The target was the chemotaxis protein CheW from Euryarchaeota: MTENDTQVIEFELNDKRYCVDLNYVAEIVDKGDLTQIPNTPSHIEGVMDLRGETTTIINPKIVFDLQNNTDGKRIIVFEGANQDSDDNIGWIVDEVHQVRQITEQEVDDPIKTENVKGVIKEDGDFVIWVEPPEVHSNQK

The starting design was a 72-residue minibinder: NSEESAADIAIKVLKLAKERYEEAKAKNGGKLGISEKTLQPSVIKILHALADKDISAEEAYKKLDKILDKLN

Structure prediction before any mutation:
């Protein structure tokens, strides 16, 4: 019986399977109207209003240097950015799938500049396990 | 002959990337320049190619070696 396994939510970028720890996620919403912010880095898609709070939307396809050939449909809003910064942070992604538990992990510590924690075996394929950069902490 | 799954190869790619990054960082006094910014996207591209079955294990390791040579 394995109960204290990590819960993740699976999503897609360019038909590739990714996941992120559920405990980083505040909510999942459909893409709304984005307001462009002039003079921001290219990975900033814009901002979206969620119940009177501004959420900065990052495009992980740009962060990971992927082809940006489809419009994202869903927003993953992350926990924790609100306490030490002005805005929530979210990722725009192609699809979001169900929460699931994982029991095995293959990566110890991430590379200093890496969002990739490892890969998770799944049904003869794998899911790329990532974490958002600096969304939730002032860890030093 | 045992066949490594794409996941097993991907795990080895990540472990080698981490190991070589830490080795290069230690060799350069704890700092690496702009080559850190290319490591993550390059490793992800290898993972995508493995997921698509476009490259073999040997090709994945060769691509990784080329990336890691740029850290030094």
């Amino acid at each position: 019986m394995t109960e204290n396994d990590t819960q993740v939510i699976e999503f897609e970028l360019n038909d590739k399977r990714y996941c992120v720890d559920l405990n980083y996620v505040a909510e999942i919403v459909d893409k709304g109207d984005l307001t462009q912010i002039p003079n921001t880095p290219s990975h900033i898609e814009g901002v979206m209003d969620l119940r009177g709070e501004t959420t900065t939307i990052i495009n992980p396809k740009i962060v990971f240097d992927l082809q940006n050939n489809t419009d994202g449909k869903r927003i993953i809003v992350f926990e924790g950015a609100n306490q030490d910064s002005d805005d929530n942070i979210g990722w725009i992604v192609d699809e979001v799938h169900q929460v699931r538990q994982i029991t095995e992990q293959e990566v110890d510590d991430p590379i200093k500049t890496e969002n990739v924690k490892g890969v998770i075996k799944e049904d003869g394929d794998f899911v790329i396990w990532v974490e958002p950069p600096e969304v939730h902490s002032n860890q030093k | 002959n045992s066949e490594e799954s794409a996941a097993d190869i991907a795990i080895k790619v990540l472990k080698l990337a981490k190991e070589r990054y830490e080795e290069a960082k230690a060799k350069n006094g704890g700092k690496l320049g702009i080559s850190e910014k290319t490591l993550q996207p390059s490793v992800i591209k290898i993972l995508h190619a493995l997921a698509d079955k476009d490259i073999s294990a040997e090709e994945a390791y060769k691509k990784l070696d080329k990336i890691l040579d740029k850290l030094n």

Nothing here was measured; all structures and effects on binding were computed predictions.

With I11Q in place, the parent (the best design so far, here the starting one) was predicted to be outperformed as a binder of CheW. On binder helix 1, Ile11 had rested against target Glu106, Val119 and Lys121. Gln11 stayed against the latter two and added a hydrogen bond to the Val119 backbone, probably satisfying an exposed polar group on that strand. This mutant became the parent.

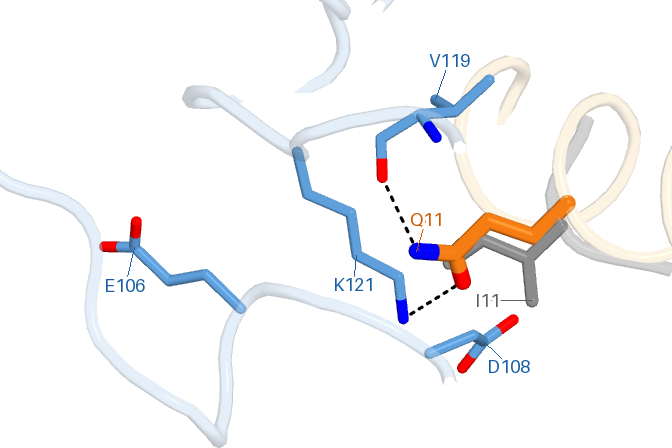
I11Q, with the old side chain in gray, the new one in orange, and target Glu106, Asp108, Val119 and Lys121 in blue. In every panel, a dashed line is a polar contact in that particular model; the text goes by what most predictions agree on, which may be fewer bonds.

When K45L was put into the binder, predicted affinity fell sharply. Lys45, on helix 2, had formed a salt bridge with Asp65 in a target loop. Leucine could not pair with that charge and found no lasting contact, while binder Gln40 came away from target Phe64. The parent was kept.

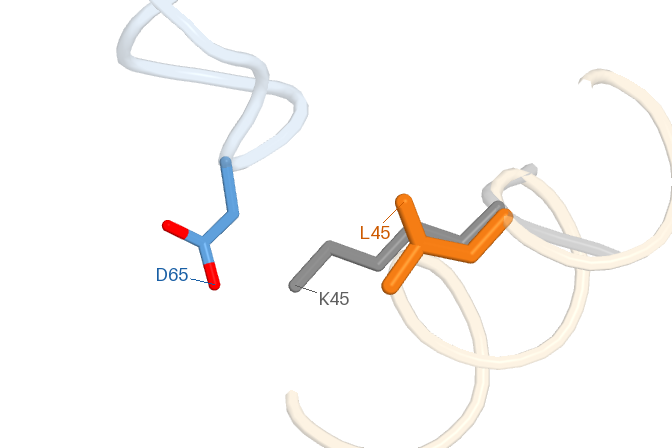
K45L beside target Asp65.

Following K45M, the target was predicted to be bound worse than by the parent, which again stayed. Methionine is long and flexible like lysine, yet it too made no stable contact. Both replacements removed the salt bridge to target Asp65, suggesting that the positive charge was what counted here.

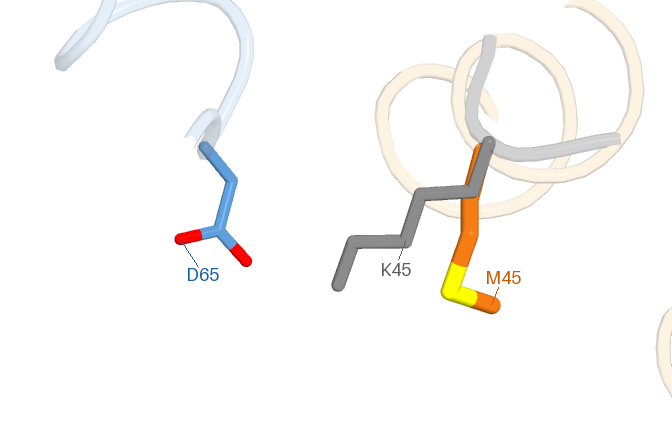
K45M beside target Asp65.

Once P41I was made, the mutant was expected to outperform the parent as a binder. Pro41 on helix 2 had touched target Phe64 and Asp65, whereas Ile41 lay against Phe64 alone. Binder Gln40 also lost its Phe64 contact and a hydrogen bond to target Asn115. The contacts did not explain the gain, though isoleucine may have covered the aromatic ring better or steadied the helix. P41I was carried forward.

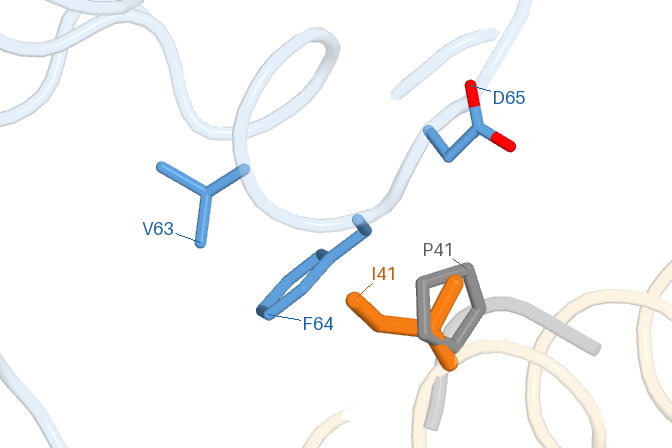
P41I with target Val63, Phe64 and Asp65.

When Q40I was introduced, computed affinity held about level. In the parent, Gln40 on helix 2 hydrogen-bonded to target Thr113 and the backbone of Asn115 and Val116. Ile40 exchanged these loop bonds for a nonpolar contact with Val116, apparently an even trade. The replacement was not adopted.

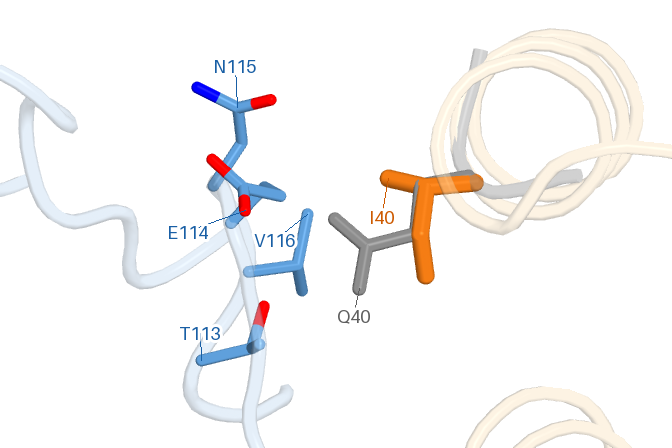
Q40I with target Thr113, Glu114, Asn115 and Val116.

Following E36R, modelled binding was far weaker than the parent's. Glu36 on helix 2 had only grazed target Thr113 and Glu114, and Arg36 found no steady partner. Elsewhere, binder Gln11 and Gln40 lost their hydrogen bonds to the backbone of target Val119 and Val116, respectively, and binder Leu47 left target Phe126. The charge reversal may have shifted the binder's seating, and it was dropped.

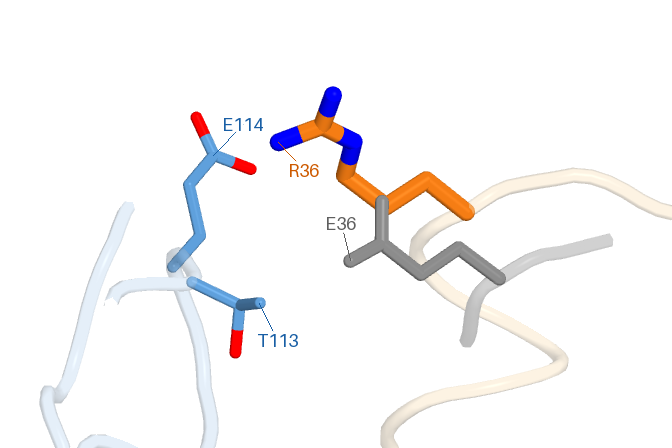
E36R near target Thr113 and Glu114.

With I44M in place, the parent remained by far the better predicted binder. Ile44 on helix 2 had sat against target Phe64 and Val116, but the mutant could not be placed reliably on CheW. This hydrophobic patch may need a compact, branched side chain rather than a longer, flexible one.

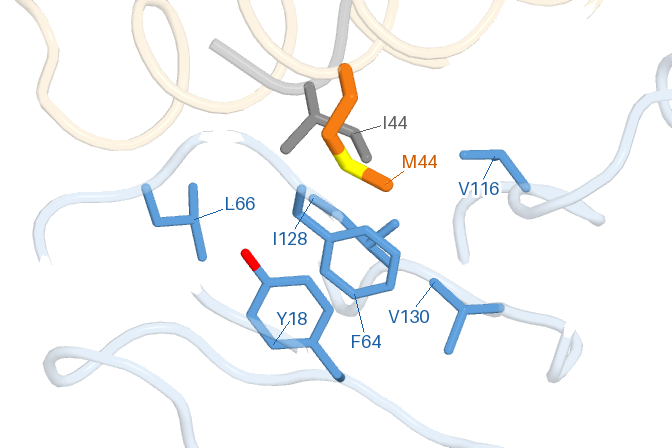
I44M among target Tyr18, Phe64, Leu66, Val116, Ile128 and Val130.

When K15R was put into helix 1, predicted affinity dropped steeply. Lys15 had lightly brushed target Asp108 and Ile111. Arg15 formed a salt bridge with Asp108, and binder His48 settled against target Tyr18. These apparent gains left the result unexplained, and the parent was retained.

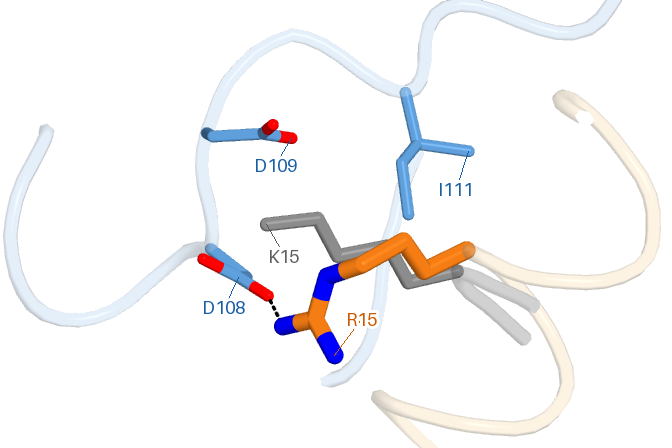
K15R near target Asp108, Asp109 and Ile111.

Following A10Y, CheW was expected to be bound much worse than by the parent. Ala10 on helix 1 had fitted against target Val119 and Phe126, and with tyrosine there, no trustworthy complex emerged. The large ring probably had no room where a methyl group had sufficed. The mutant was set aside.

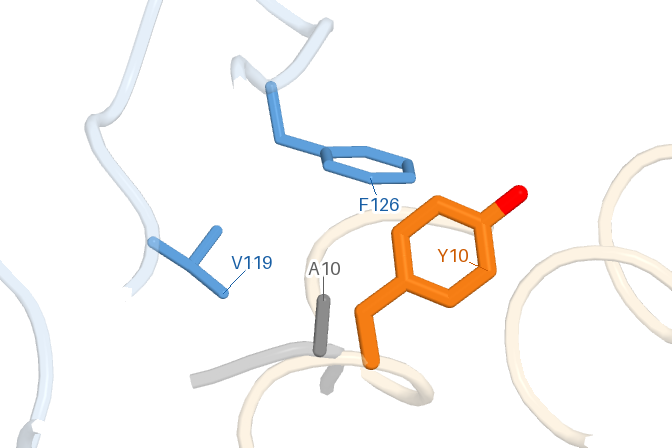
A10Y with target Val119 and Phe126.

Once L47A was made, the parent was the better binder by a wide computed margin and was kept. Leu47 on helix 2 had covered Phe126 and Ile128 on a target strand, whereas the mutant's position on CheW was uncertain. Shortening the side chain likely left a gap over this hydrophobic surface.

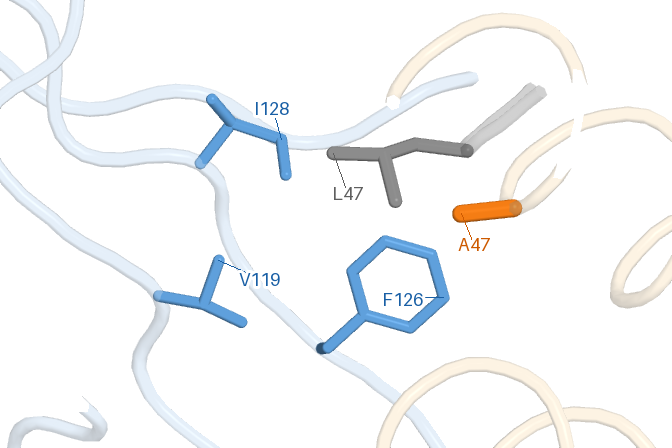
L47A with target Val119, Phe126 and Ile128.

When Q11M was introduced, modelled affinity fell a long way. Met11 touched target Glu106, Val119 and Lys121, as the original isoleucine had, but could not make glutamine's hydrogen bond to the Val119 backbone. With both nonpolar residues faring worse, that bond seemed the likely advantage of Gln11, which stayed.

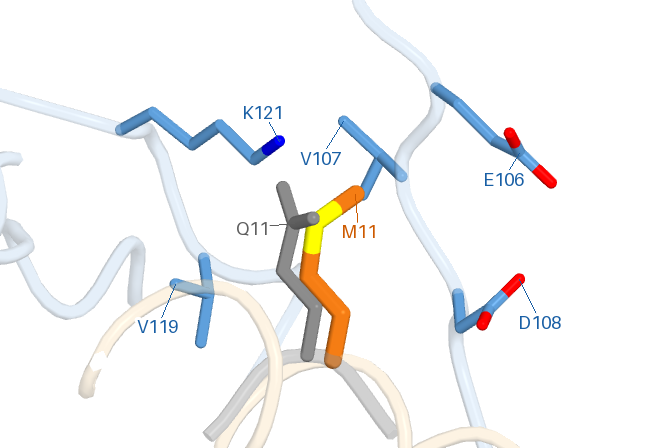
Q11M with target Glu106, Val119 and Lys121.

Following D52E, the target was predicted to be held less well than by the parent. Asp52 on helix 2 had formed a salt bridge with target Lys16; Glu52 still touched the lysine but no longer paired with its charge. Other contacts shifted too, with binder Gln40 losing its bond to the target Val116 backbone. The extra methylene probably misplaced the carboxylate, and aspartate was retained.

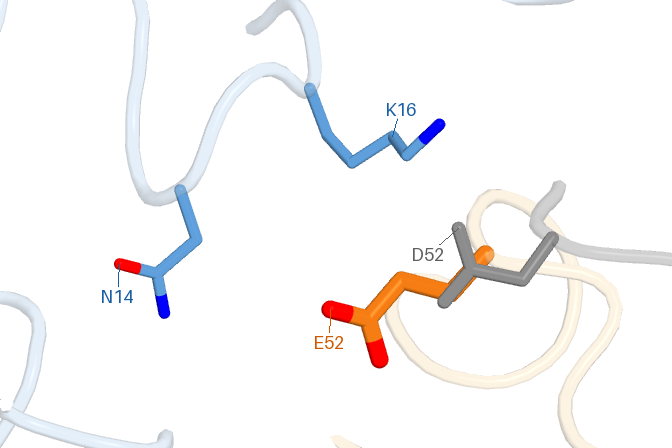
D52E beside target Asn14 and Lys16.

With K37L in place, the parent was expected to remain much the stronger binder. Lys37 on helix 2 had made only glancing contact with target Val63, Glu114 and Asn115, yet the mutant had no dependable bound arrangement. Such light contacts did not account for the loss, although attraction to Glu114 may have contributed.

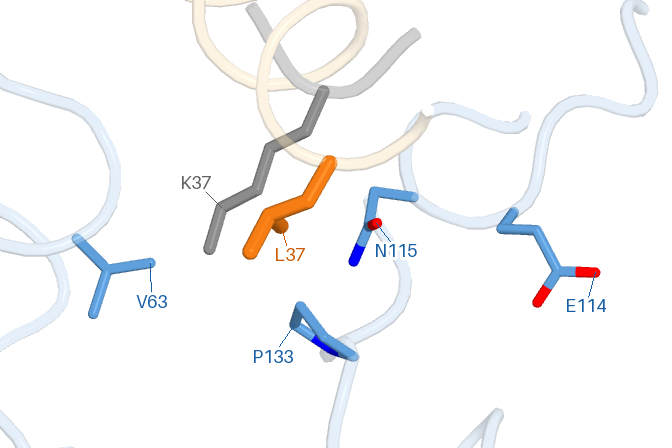
K37L near target Val63, Glu114, Asn115 and Pro133.

When H48N was put into helix 2, predicted affinity fell. His48 had lain against target Lys16 and Leu66 while hydrogen-bonding to Tyr18. Asn48 preserved the Lys16 contact and the hydrogen bond but did not reach Leu66, and binder Gln40 lost its bond to the target Val116 backbone. The smaller amide seemed to fill the site less well and was not kept.

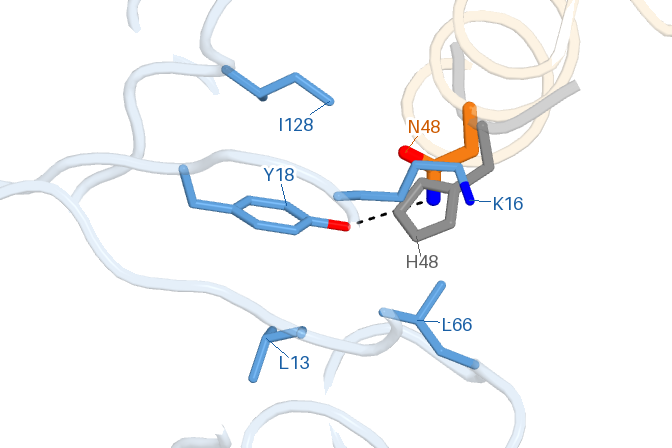
H48N among target Leu13, Lys16, Tyr18, Leu66 and Ile128.

Following H48L, computed binding was far poorer than the parent's. Leu48 touched target Lys16 and Ile128 but gave up both Leu66 and the Tyr18 hydrogen bond. Binder Gln11 and Gln40 also lost bonds to the target backbone. Since asparagine had kept the Tyr18 bond and cost less, the site appeared to reward both polarity and shape. His48 stayed.

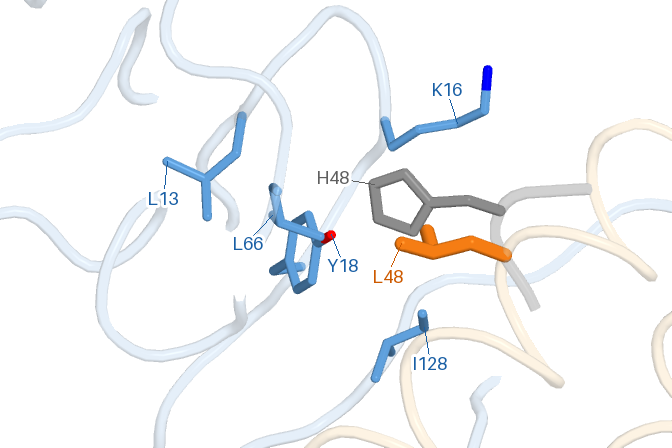
H48L among target Leu13, Lys16, Tyr18, Leu66 and Ile128.

Once A10V was made, the parent stayed far ahead in predicted binding. As with tyrosine, no reliable complex was obtained. Even modest growth seemed too much where binder Ala10 met target Val119 and Phe126, though valine's weaker preference for helices may also have mattered.

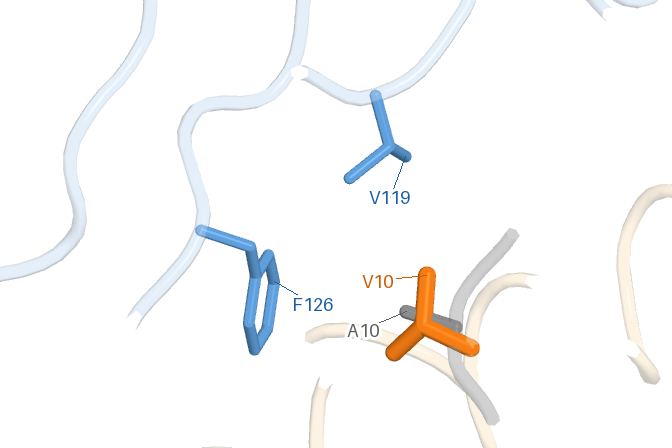
A10V with target Val119 and Phe126.

When Q40K was introduced, modelled affinity declined. Lys40 kept the hydrogen bond to the target Asn115 backbone but lost those to Thr113 and Val116, and binder Leu47 shifted from target Phe126 to Val119. Unlike isoleucine, lysine offered no nonpolar contact with Val116 in exchange, which may explain the difference. The parent was unchanged.

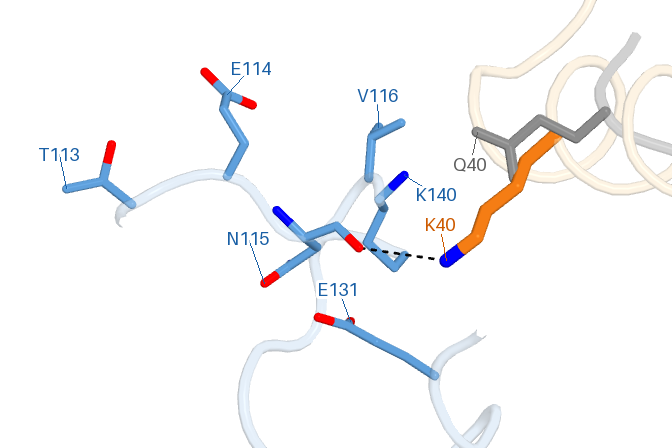
Q40K with target Thr113, Glu114, Asn115 and Val116.

Following L47F, the target was predicted to be bound better than by the parent. Phe47 maintained leucine's contacts with target Phe126 and Ile128 and also reached Val119. Together with the large loss for alanine, this suggested a hydrophobic hollow that rewarded fuller occupation, perhaps helped by ring-to-ring contact with Phe126. This mutant became the parent.

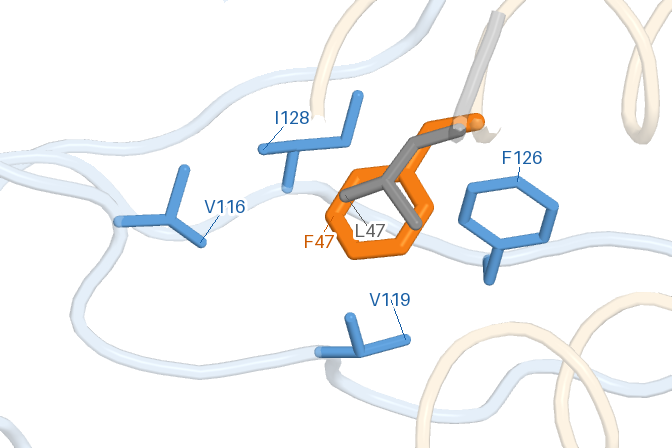
L47F with target Val116, Val119, Phe126 and Ile128.

With I67V in place, the parent was roughly matched in predicted binding. Neither isoleucine nor valine at this helix 3 position made lasting contact with CheW, so removing a methyl group presumably left the interface alone. The replacement was not carried forward.

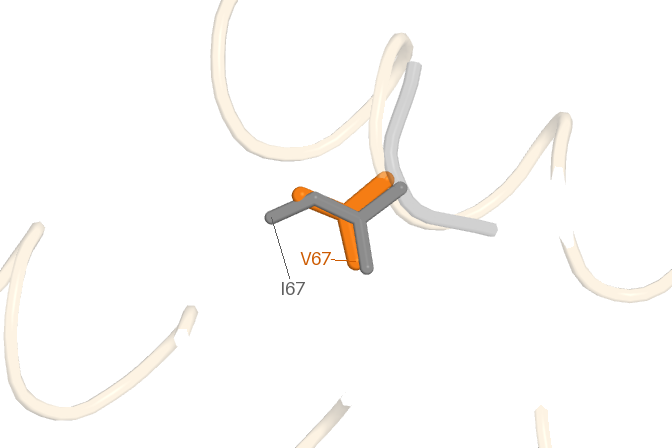
I67V, with no target residue close enough to be drawn.

The best design overall was I11Q+P41I+L47F, which had a confidently modelled interface and was predicted to bind far better than the starting design: NSEESAADIAQKVLKLAKERYEEAKAKNGGKLGISEKTLQISVIKIFHALADKDISAEEAYKKLDKILDKLN

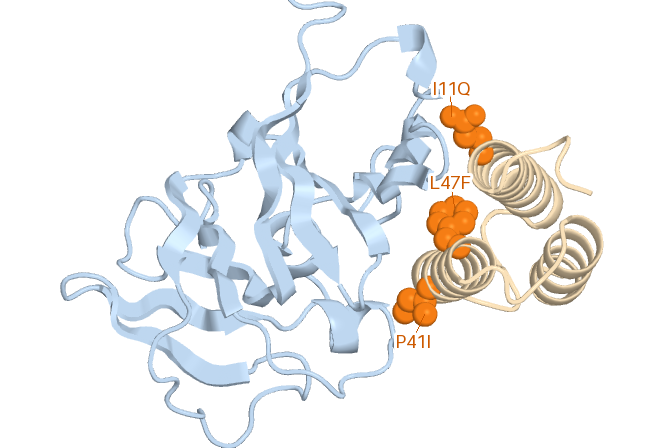
The final complex, with CheW in pale blue, the binder in pale orange and the side chains of I11Q+P41I+L47F as orange spheres.

The predictions favored a binder whose first two helices covered the hydrophobic surface formed by target Phe64, Val116, Val119, Phe126 and Ile128, with side chains sized to each spot. That meant a large aromatic at binder position 47, branched isoleucines at 41 and 44, and a small alanine at 10. Binder Ala6, Ala7, Leu50 and Ala51 also surrounded target Phe126, but were not varied.

Around this center, the predictions favored well-placed polar groups. Binder Gln11 bonded to the target Val119 backbone and binder His48 to target Tyr18, while binder Lys45 and Asp52 paired with target Asp65 and Lys16, respectively. Binder position 40 accepted glutamine or isoleucine but did worse with lysine. The changes to avoid in the binder were enlarging Ala10, shrinking residue 47, lengthening Ile44 or Asp52, swapping His48 for a smaller amide, and putting nonpolar residues at 11, 45 or 48. Light contact did not make a position safe to change: the replacements tried at binder Lys15, Glu36 and Lys37 all sharply weakened predicted binding.